A lone phenylalanine sits among the mostly polar residues of a helical site on the target, a YlbF family regulator from Eubacteriales. The binder is a nanobody (VHH). All structures and binding outcomes described here are computed, and none comes from an experiment.

Target sequence: MGTEEKDKGTFSELTEILDKTKDLTVLLKETESYRNYCQSLEKLKARPELYKELNGFRRKNLELQVQDDAADYDDKTEELQKQYKNILMESVVMDFLSSEQAVCRMLREVYDVLYGAIDLDISYMEEE

Starting nanobody: EVQLVESGGGLVQAGGSLRLSCVASGIPRKSFFMAWYRQPPGNERDWVATILGDDPYYADSVKGRFTVSRDNAKNTLYLQMNSLEPEDTATYYCWDFTNQIWGQGTLVTVSS

A model of the two together, with the target as the first chain:
């Protein structure tokens, strides 16, 4: 009896949390940042050669970021941007990259609020 | 605070000249890829000129008339616009690719 009441209450609580989360996703999708991202992505996919070249740039740019050598980041980044300059100067590419960054920043802020509000004890990760 | 502020726009007669400035403040990373874009009334934003490192690049419609340059000591990007035509009427925007920020724009109106 108490176990059944607990399970029903726990299931009801999770259902309400998930309903609120769905409401949150509706708000996220109604933002200008997300609409701009979707519109620019659609325009890019309508130009398959441009989309392919941009994804090539994005992969190489990510590889530079994970290699973490501050001494030559600027030189390697400049070389990569010069290699792809013609596509990087297109307005649709600029719209896509800037809106993608705005969406990622928005999602990071949402995650920070969620994790900041729920105080999990992680002291074991800081001590020997 | 991080921002780009354009200035130098205004009303000018065809054949005239203007110099636009874009002053950067509070930017977290040194940028070597900066650009000018323009948005004519009722139209989409078009690329105008880019400076990448020390190398300038221009749209065909402005080659020979516009010059992009910068002063790193002042964190300022410039666009010198000569031989202006009515088709150059637009709001001009400064773009910093490395820091992913736009300015708010400065209006240029070229009357015939």
């Amino acid at each position: 009896m108490g176990t059944e009441e607990k399970d029903k209450g726990t299931f009801s609580e999770l259902t309400e949390i998930l309903d609120k989360t769905k409401d949150l996703t509706v708000l996220l999708k109604e933002t200008e940042s997300y609409r701009n991202y979707c519109q620019s992505l659609e325009k890019l996919k309508a130009r398959p050669e441009l989309y392919k070249e941009l994804n090539g740039f994005r992969r190489k740019n990510l590889e530079l970021q994970v290699q973490d050598d501050a001494a030559d980041y600027d030189d390697k980044t400049e070389e990569l941007q010069k290699q792809y300059k013609n596509i990087l100067m297109e307005s649709v590419v600029m719209d896509f990259l800037s809106s993608e960054q705005a969406v990622c920043r928005m999602l990071r802020e949402v995650y920070d609020v969620l994790y900041g509000a729920i105080d999990l004890d992680i002291s074991y990760m800081e001590e020997e | 605070e991080v921002q780009l502020v354009e200035s130098g726009g205004g009303l000018v007669q065809a054949g005239g000249s203007l110099r636009l400035s874009c002053v950067a403040s509070g930017i977290p990373r040194k940028s070597f890829f900066m650009a000018w874009y323009r948005q004519p009334p009722g139209n989409e934003r078009d690329w105008v000129a880019t400076i990448l490192g020390d190398d300038p690049y221009y749209a065909d419609s402005v080659k020979g008339r516009f010059t992009v340059s910068r002063d790193n000591a002042k964190n300022t990007l410039y666009l010198q616009m000569n031989s202006l035509e009515p088709e150059d009427t637009a709001t001009y925007y400064c773009w910093d690719f490395t820091n992913q920020i736009w300015g708010q724009g400065t209006l240029v109106t070229v009357s015939s």

Residues are numbered sequentially along each chain, without an antibody numbering scheme. Each variant is made from and compared with the reference, the best design up to that point.

## Variant 1: F97P

The CDR3 replacement F97P leaves predicted affinity about the same. Binder F97 rests against target F57, Q81, L88 and L97, whereas proline finds no lasting partner. The nanobody shifts, and its F32 and F33 make new contacts, including a hydrogen bond from the F33 backbone to target Q81. These may offset the missing ring. The starting design remains the reference.

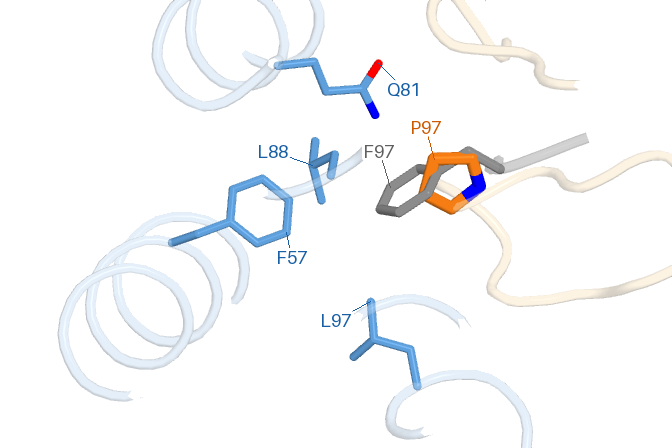
F97P with target F57, Q81, L88 and L97, showing the old side chain in gray, the new one in orange and target residues in blue. Only one of the repeated predictions is pictured each time, with dashes for its possible hydrogen bonds; the discussion ignores those that don't recur across predictions.

## Variant 2: Q100E

Predicted affinity increases sharply with Q100E, also in CDR3. Glutamate keeps the glutamine's contact with target Q101 and adds a hydrogen bond to target Q65. Elsewhere, the binder's K30 backbone bonds to target D74, and its W47 and L52 meet target S91 and L88, respectively. A carboxylate is a good hydrogen-bond acceptor, and its charge may suit nearby target R108. Q100E is carried forward.

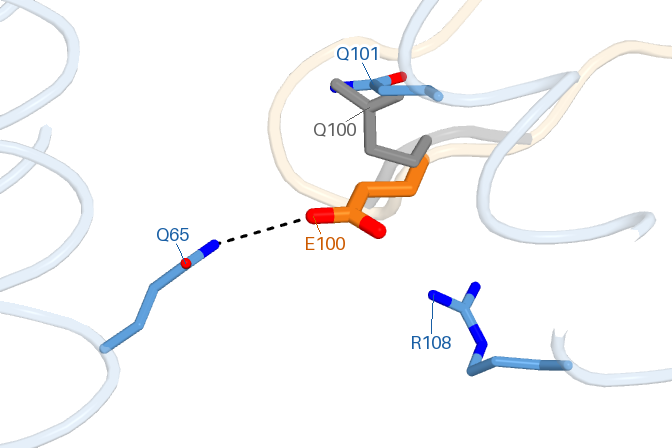
Q100E with target Q65, Q101 and R108, the old binder superposed on the new pose.

## Variant 3: T98N

With T98N in CDR3, predicted affinity increases. Threonine and asparagine both form a hydrogen bond to target Q81, so the contacts do not explain the gain, although the amide may offer better geometry. T98N joins the reference.

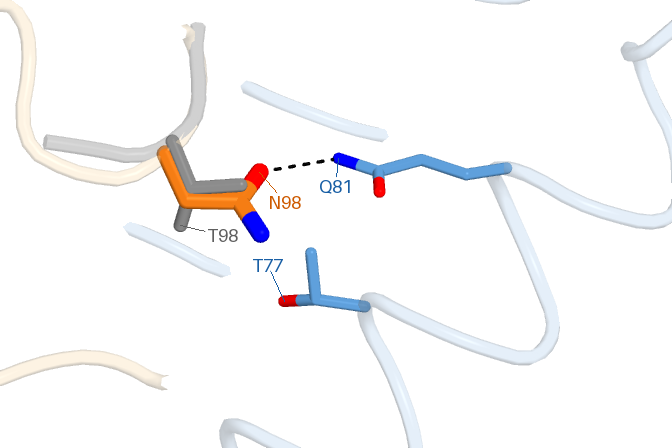
T98N beside target T77 and Q81.

## Variant 4: Y57M

Y57M in CDR2 has little effect on predicted affinity. Methionine lies against target M89 as tyrosine does, suggesting that this contact needs nonpolar surface but no ring. Binder L52 also reaches M89, while binder W95 parts from target M94. The reference keeps tyrosine.

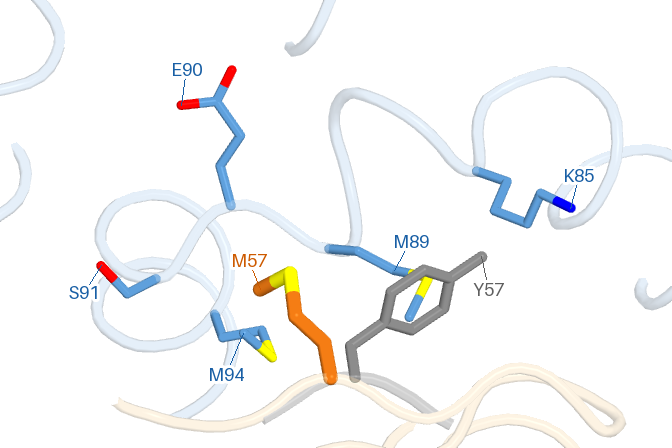
Y57M with target K85, M89, E90, S91 and M94.

## Variant 5: R29K

Predicted affinity holds steady with R29K in CDR1. Arginine both lies against target Y73 and hydrogen-bonds to it, and lysine keeps only the packing. The bond may be dispensable, or a new salt bridge between binder E100 and target R108 may compensate. The replacement is not retained.

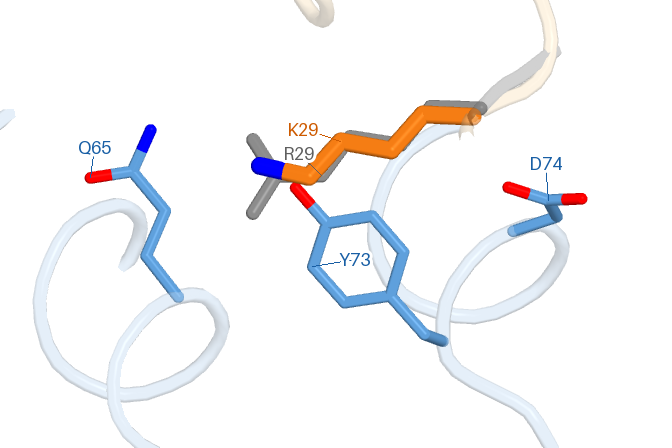
R29K near target Q65, Y73 and D74.

## Variant 6: A35Y

A35Y, at the end of CDR1, greatly decreases predicted affinity. Alanine only grazes target M94, whereas tyrosine presses against it and bonds to the backbone of target L88. However, binder F33 and Y37 lose their own interactions with M94, and binder K30 loses its bond to target D74. The large ring probably crowds its neighbours. Alanine stays.

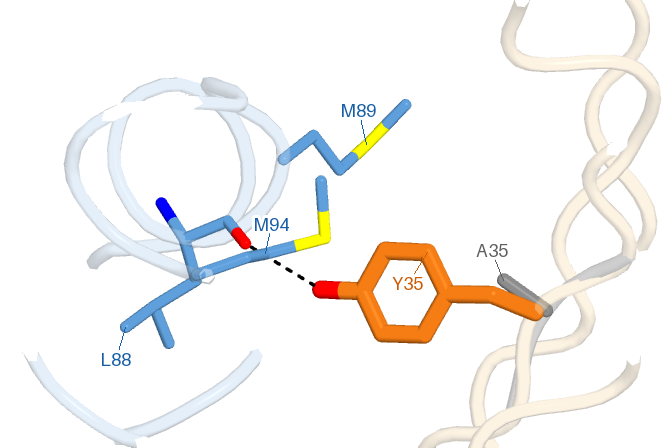
A35Y with target L88, M89 and M94, the old binder superposed on the new pose.

## Variant 7: R29P

Predicted affinity decreases steeply with R29P. Proline gives up both of arginine's interactions with target Y73, and hydrogen bonds from binder K30 to target D74 and from binder Y37 to target D95 disappear. Proline likely lacks the reach of arginine or lysine, and its constrained backbone may distort CDR1. The reference is unchanged.

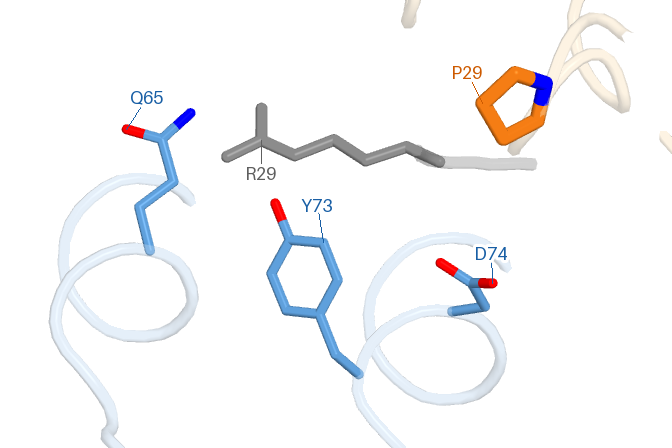
R29P near target Q65, Y73 and D74.

## Variant 8: F33V

The CDR1 replacement F33V increases predicted affinity. Phenylalanine touches target Q81, L88 and M94, while valine keeps only M94. Binder D55 gains contact with target K85, but binder Y37 and F97 lose some contacts. These changes do not readily explain the gain, though a compact side chain may let the surfaces settle together with less strain. F33V is carried forward.

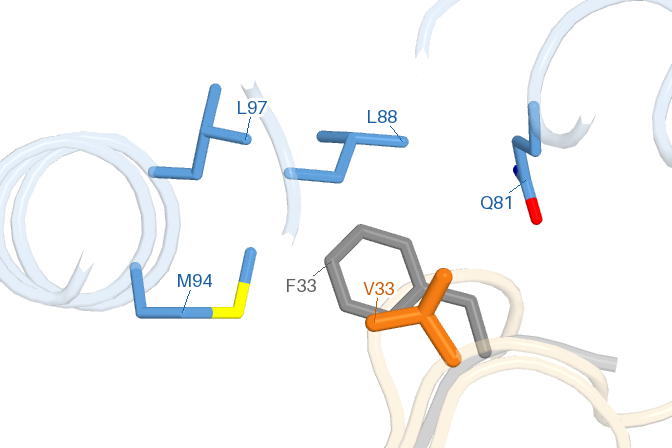
F33V with target Q81, L88, M94 and L97.

## Variant 9: S31L

S31L in CDR1 makes no appreciable difference to predicted affinity. Neither serine nor leucine stays in contact with the target, so the added nonpolar surface apparently goes unused. Changes elsewhere, including a salt bridge from binder R29 to target D68, bring no net benefit. Serine is kept.

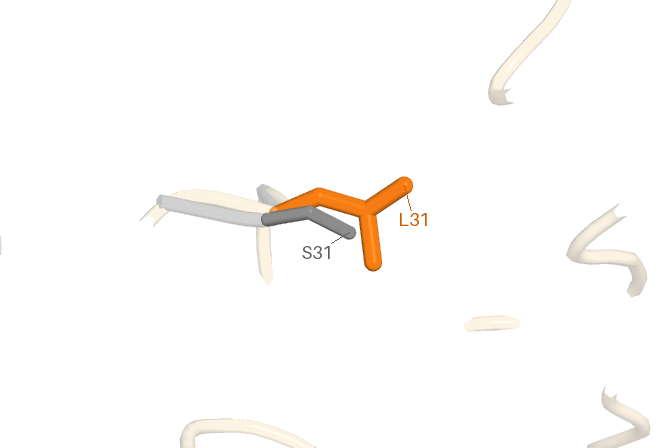
S31L, with no target residue near enough to be shown.

## Variant 10: F97S

A large decrease in predicted affinity follows F97S. In the reference, binder F97 lies against target F57, Q81, L97 and Q101, and its backbone bonds to Q101. The serine variant cannot be placed reliably on the target, so its contacts are unknown. A small polar group may suit this partly hydrophobic patch poorly, but ring loss alone is an incomplete explanation, since proline is tolerated in the starting design. Phenylalanine stays.

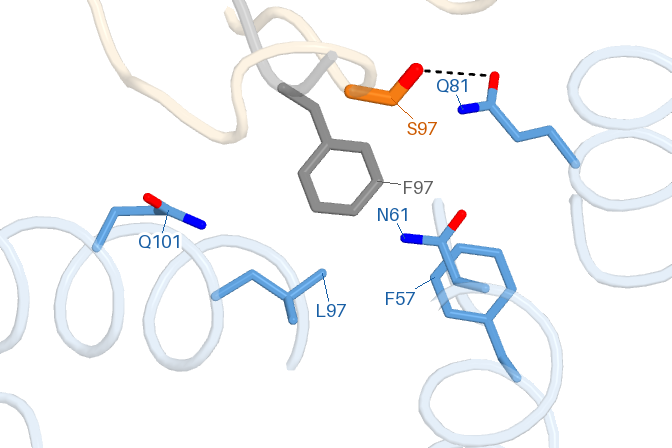
F97S with target F57, N61, Q81, L97 and Q101.

## Variant 11: L52F

Predicted affinity decreases with L52F in CDR2. Leucine sits against target K85, L88 and M89. Phenylalanine keeps the first two but trades M89 for Q81 and K82, and binder V33 and T50 both lose target M94. Exchanging methionine contacts for more polar neighbours is plausibly a poor bargain for a hydrophobic surface. The reference keeps leucine.

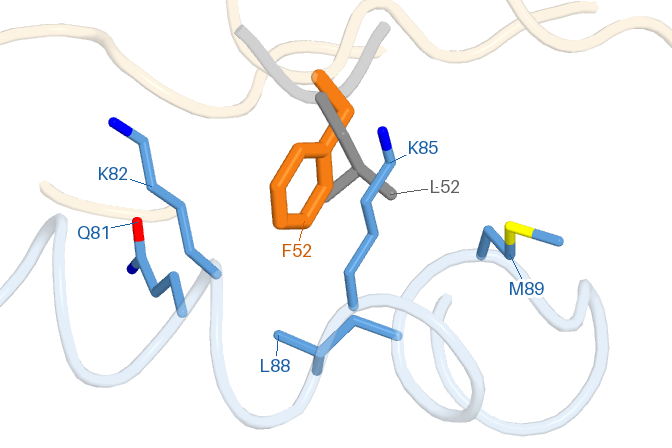
L52F with target Q81, K82, K85, L88 and M89.

## Variant 12: D96W

D96W in CDR3 decreases predicted affinity substantially. Both side chains merely brush target Q101, so direct contacts do not account for the result. A few contacts form elsewhere, while the bond from binder K30 to target D74 is lost. Aspartate may support a loop shape that bulky tryptophan cannot, and it is retained.

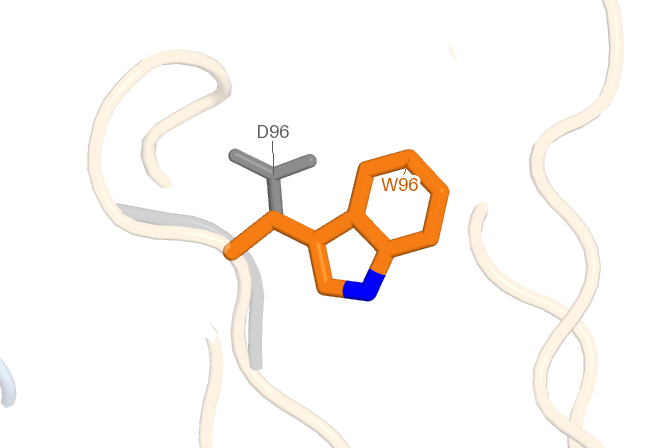
D96W, with no target residue close enough to appear.

## Variant 13: Y57F

With Y57F, predicted affinity is essentially unchanged. The binder's ring still meets target M89 and now also touches target K85. Together with Y57M, this suggests that the tyrosine hydroxyl contributes little. The reference stands.

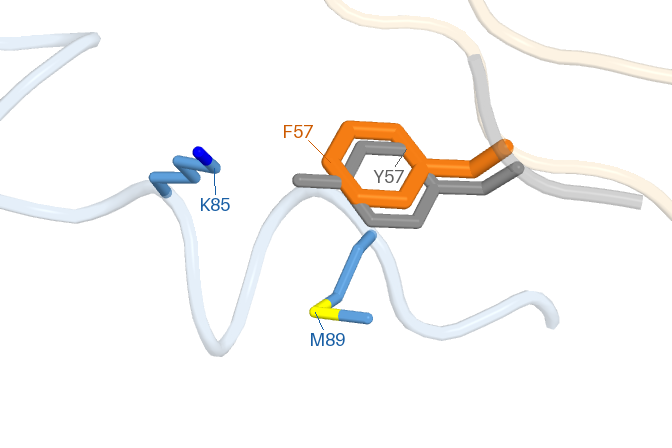
Y57F beside target K85 and M89.

## Variant 14: F32W

F32W in CDR1 leaves predicted affinity roughly level. Tryptophan preserves phenylalanine's contacts with target E78, Q81 and K82 and extends to K85. Target D74 loses its interactions with binder K30 but gains a salt bridge with binder R29. The larger ring seems to fit without net advantage and is not adopted.

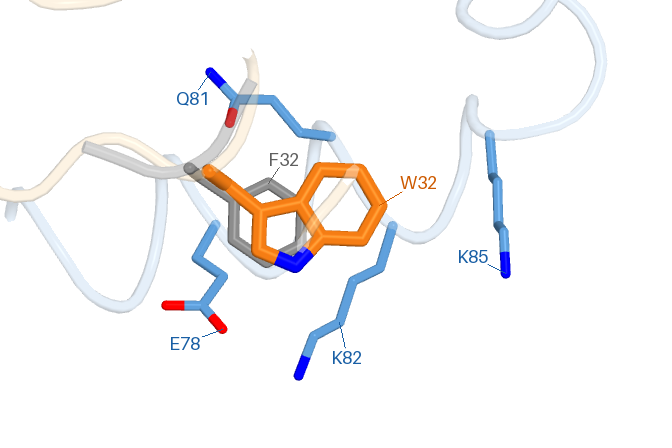
F32W with target E78, Q81, K82 and K85.

## Variant 15: R29W

R29W brings a marked decrease in predicted affinity. Unlike arginine, tryptophan fails to hold target Y73 or any other target residue. The nanobody moves, and its K30 loses target D74 and the salt bridge with target E78, although its V33 and Y37 gain contacts. The replacements at position 29 together suggest a need for a long, flexible, positive side chain. Arginine stays.

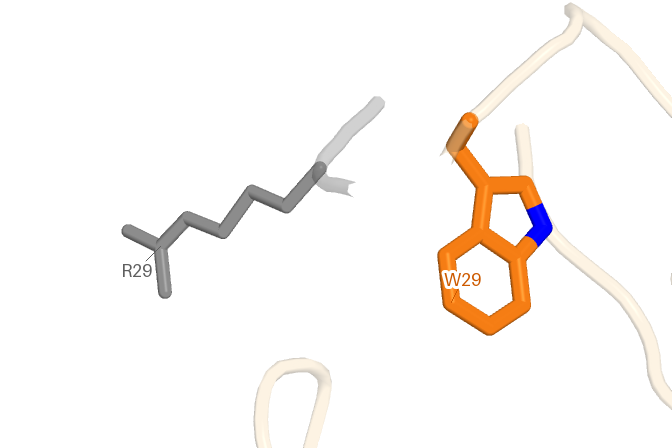
R29W, with the old binder superposed on the new pose and no target residue near enough to be shown.

## Variant 16: L52Y

Predicted affinity decreases sharply with L52Y. Like phenylalanine, tyrosine abandons leucine's contact with target M89 and lies along Q81, K82, K85 and L88. It also hydrogen-bonds to the backbone of Q81 and K82. Meanwhile, binder T50 loses target M94, binder D55 no longer rests on target K85, and the salt bridge from binder E44 to target R35 breaks. The new bonds apparently cannot repay the disturbance caused by an aromatic ring here. Leucine is retained.

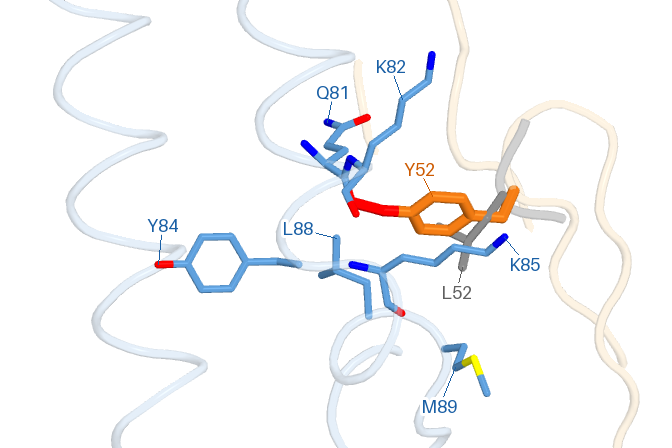
L52Y with target Q81, K82, Y84, K85, L88 and M89.

## Variant 17: F32L

F32L decreases predicted affinity. Leucine keeps target E78 and Q81 but misses K82, which both phenylalanine and tryptophan reach. Packing of binder D55 against target K85 and of binder F97 against target Q101 is also lost. A broad ring probably covers the aliphatic portions of the long polar side chains around position 32 better. The reference keeps phenylalanine.

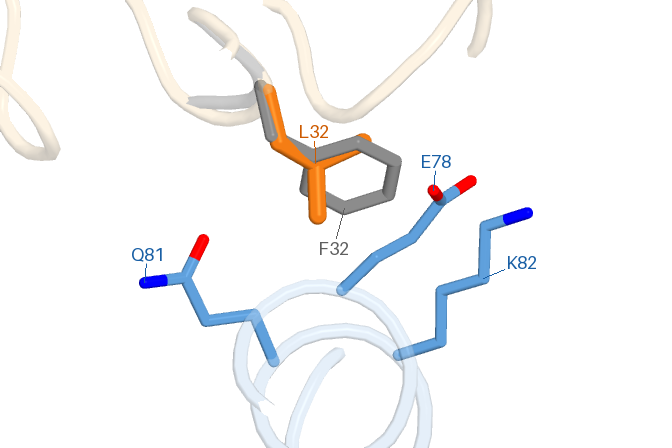
F32L with target E78, Q81 and K82.

## The resulting design

The best design carries Q100E+T98N+F33V. Its predicted affinity is far higher than that of the starting nanobody, and its interface is modelled with confidence.

Final sequence: EVQLVESGGGLVQAGGSLRLSCVASGIPRKSFVMAWYRQPPGNERDWVATILGDDPYYADSVKGRFTVSRDNAKNTLYLQMNSLEPEDTATYYCWDFNNEIWGQGTLVTVSS

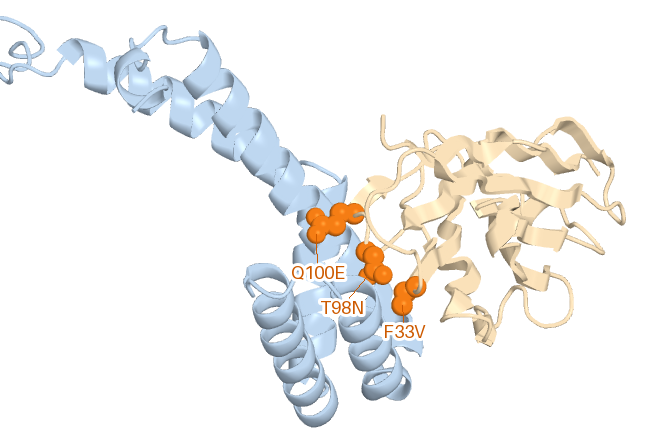
The final complex, with the target in pale blue, the binder in pale orange and the side chains that differ from the start as orange spheres.

In CDR1, the predictions favor arginine or lysine at 29 against target Y73, and an aromatic ring at 32 across target E78, Q81 and K82. Beside target M94 they prefer compact residues, valine at 33 and alanine at 35. In CDR2, they favor leucine at 52 against target K85, L88 and M89, while position 57 accepts tyrosine, phenylalanine or methionine.

In CDR3, the favored combination is aspartate at 96, phenylalanine at 97 against target F57 and L97, asparagine at 98 bonded to target Q81, and glutamate at 100, the source of the largest predicted gain, near target Q101 and R105. The modelled interface also rests on positions that are not varied: binder W95 against target M94, L97, S98 and Q101, framework Y37 bonded to target M94 and D95, and salt bridges from binder K30, E44 and D55 to target E78, R35 and K85, respectively.

The predictions disfavor proline or tryptophan at binder position 29, leucine at 32, serine at 97, and the bulky aromatic residues tried at 35, 52 and 96. Around target M89 and M94 in particular, they favor side chains that preserve their neighbours' fit over larger ones that add contacts of their own.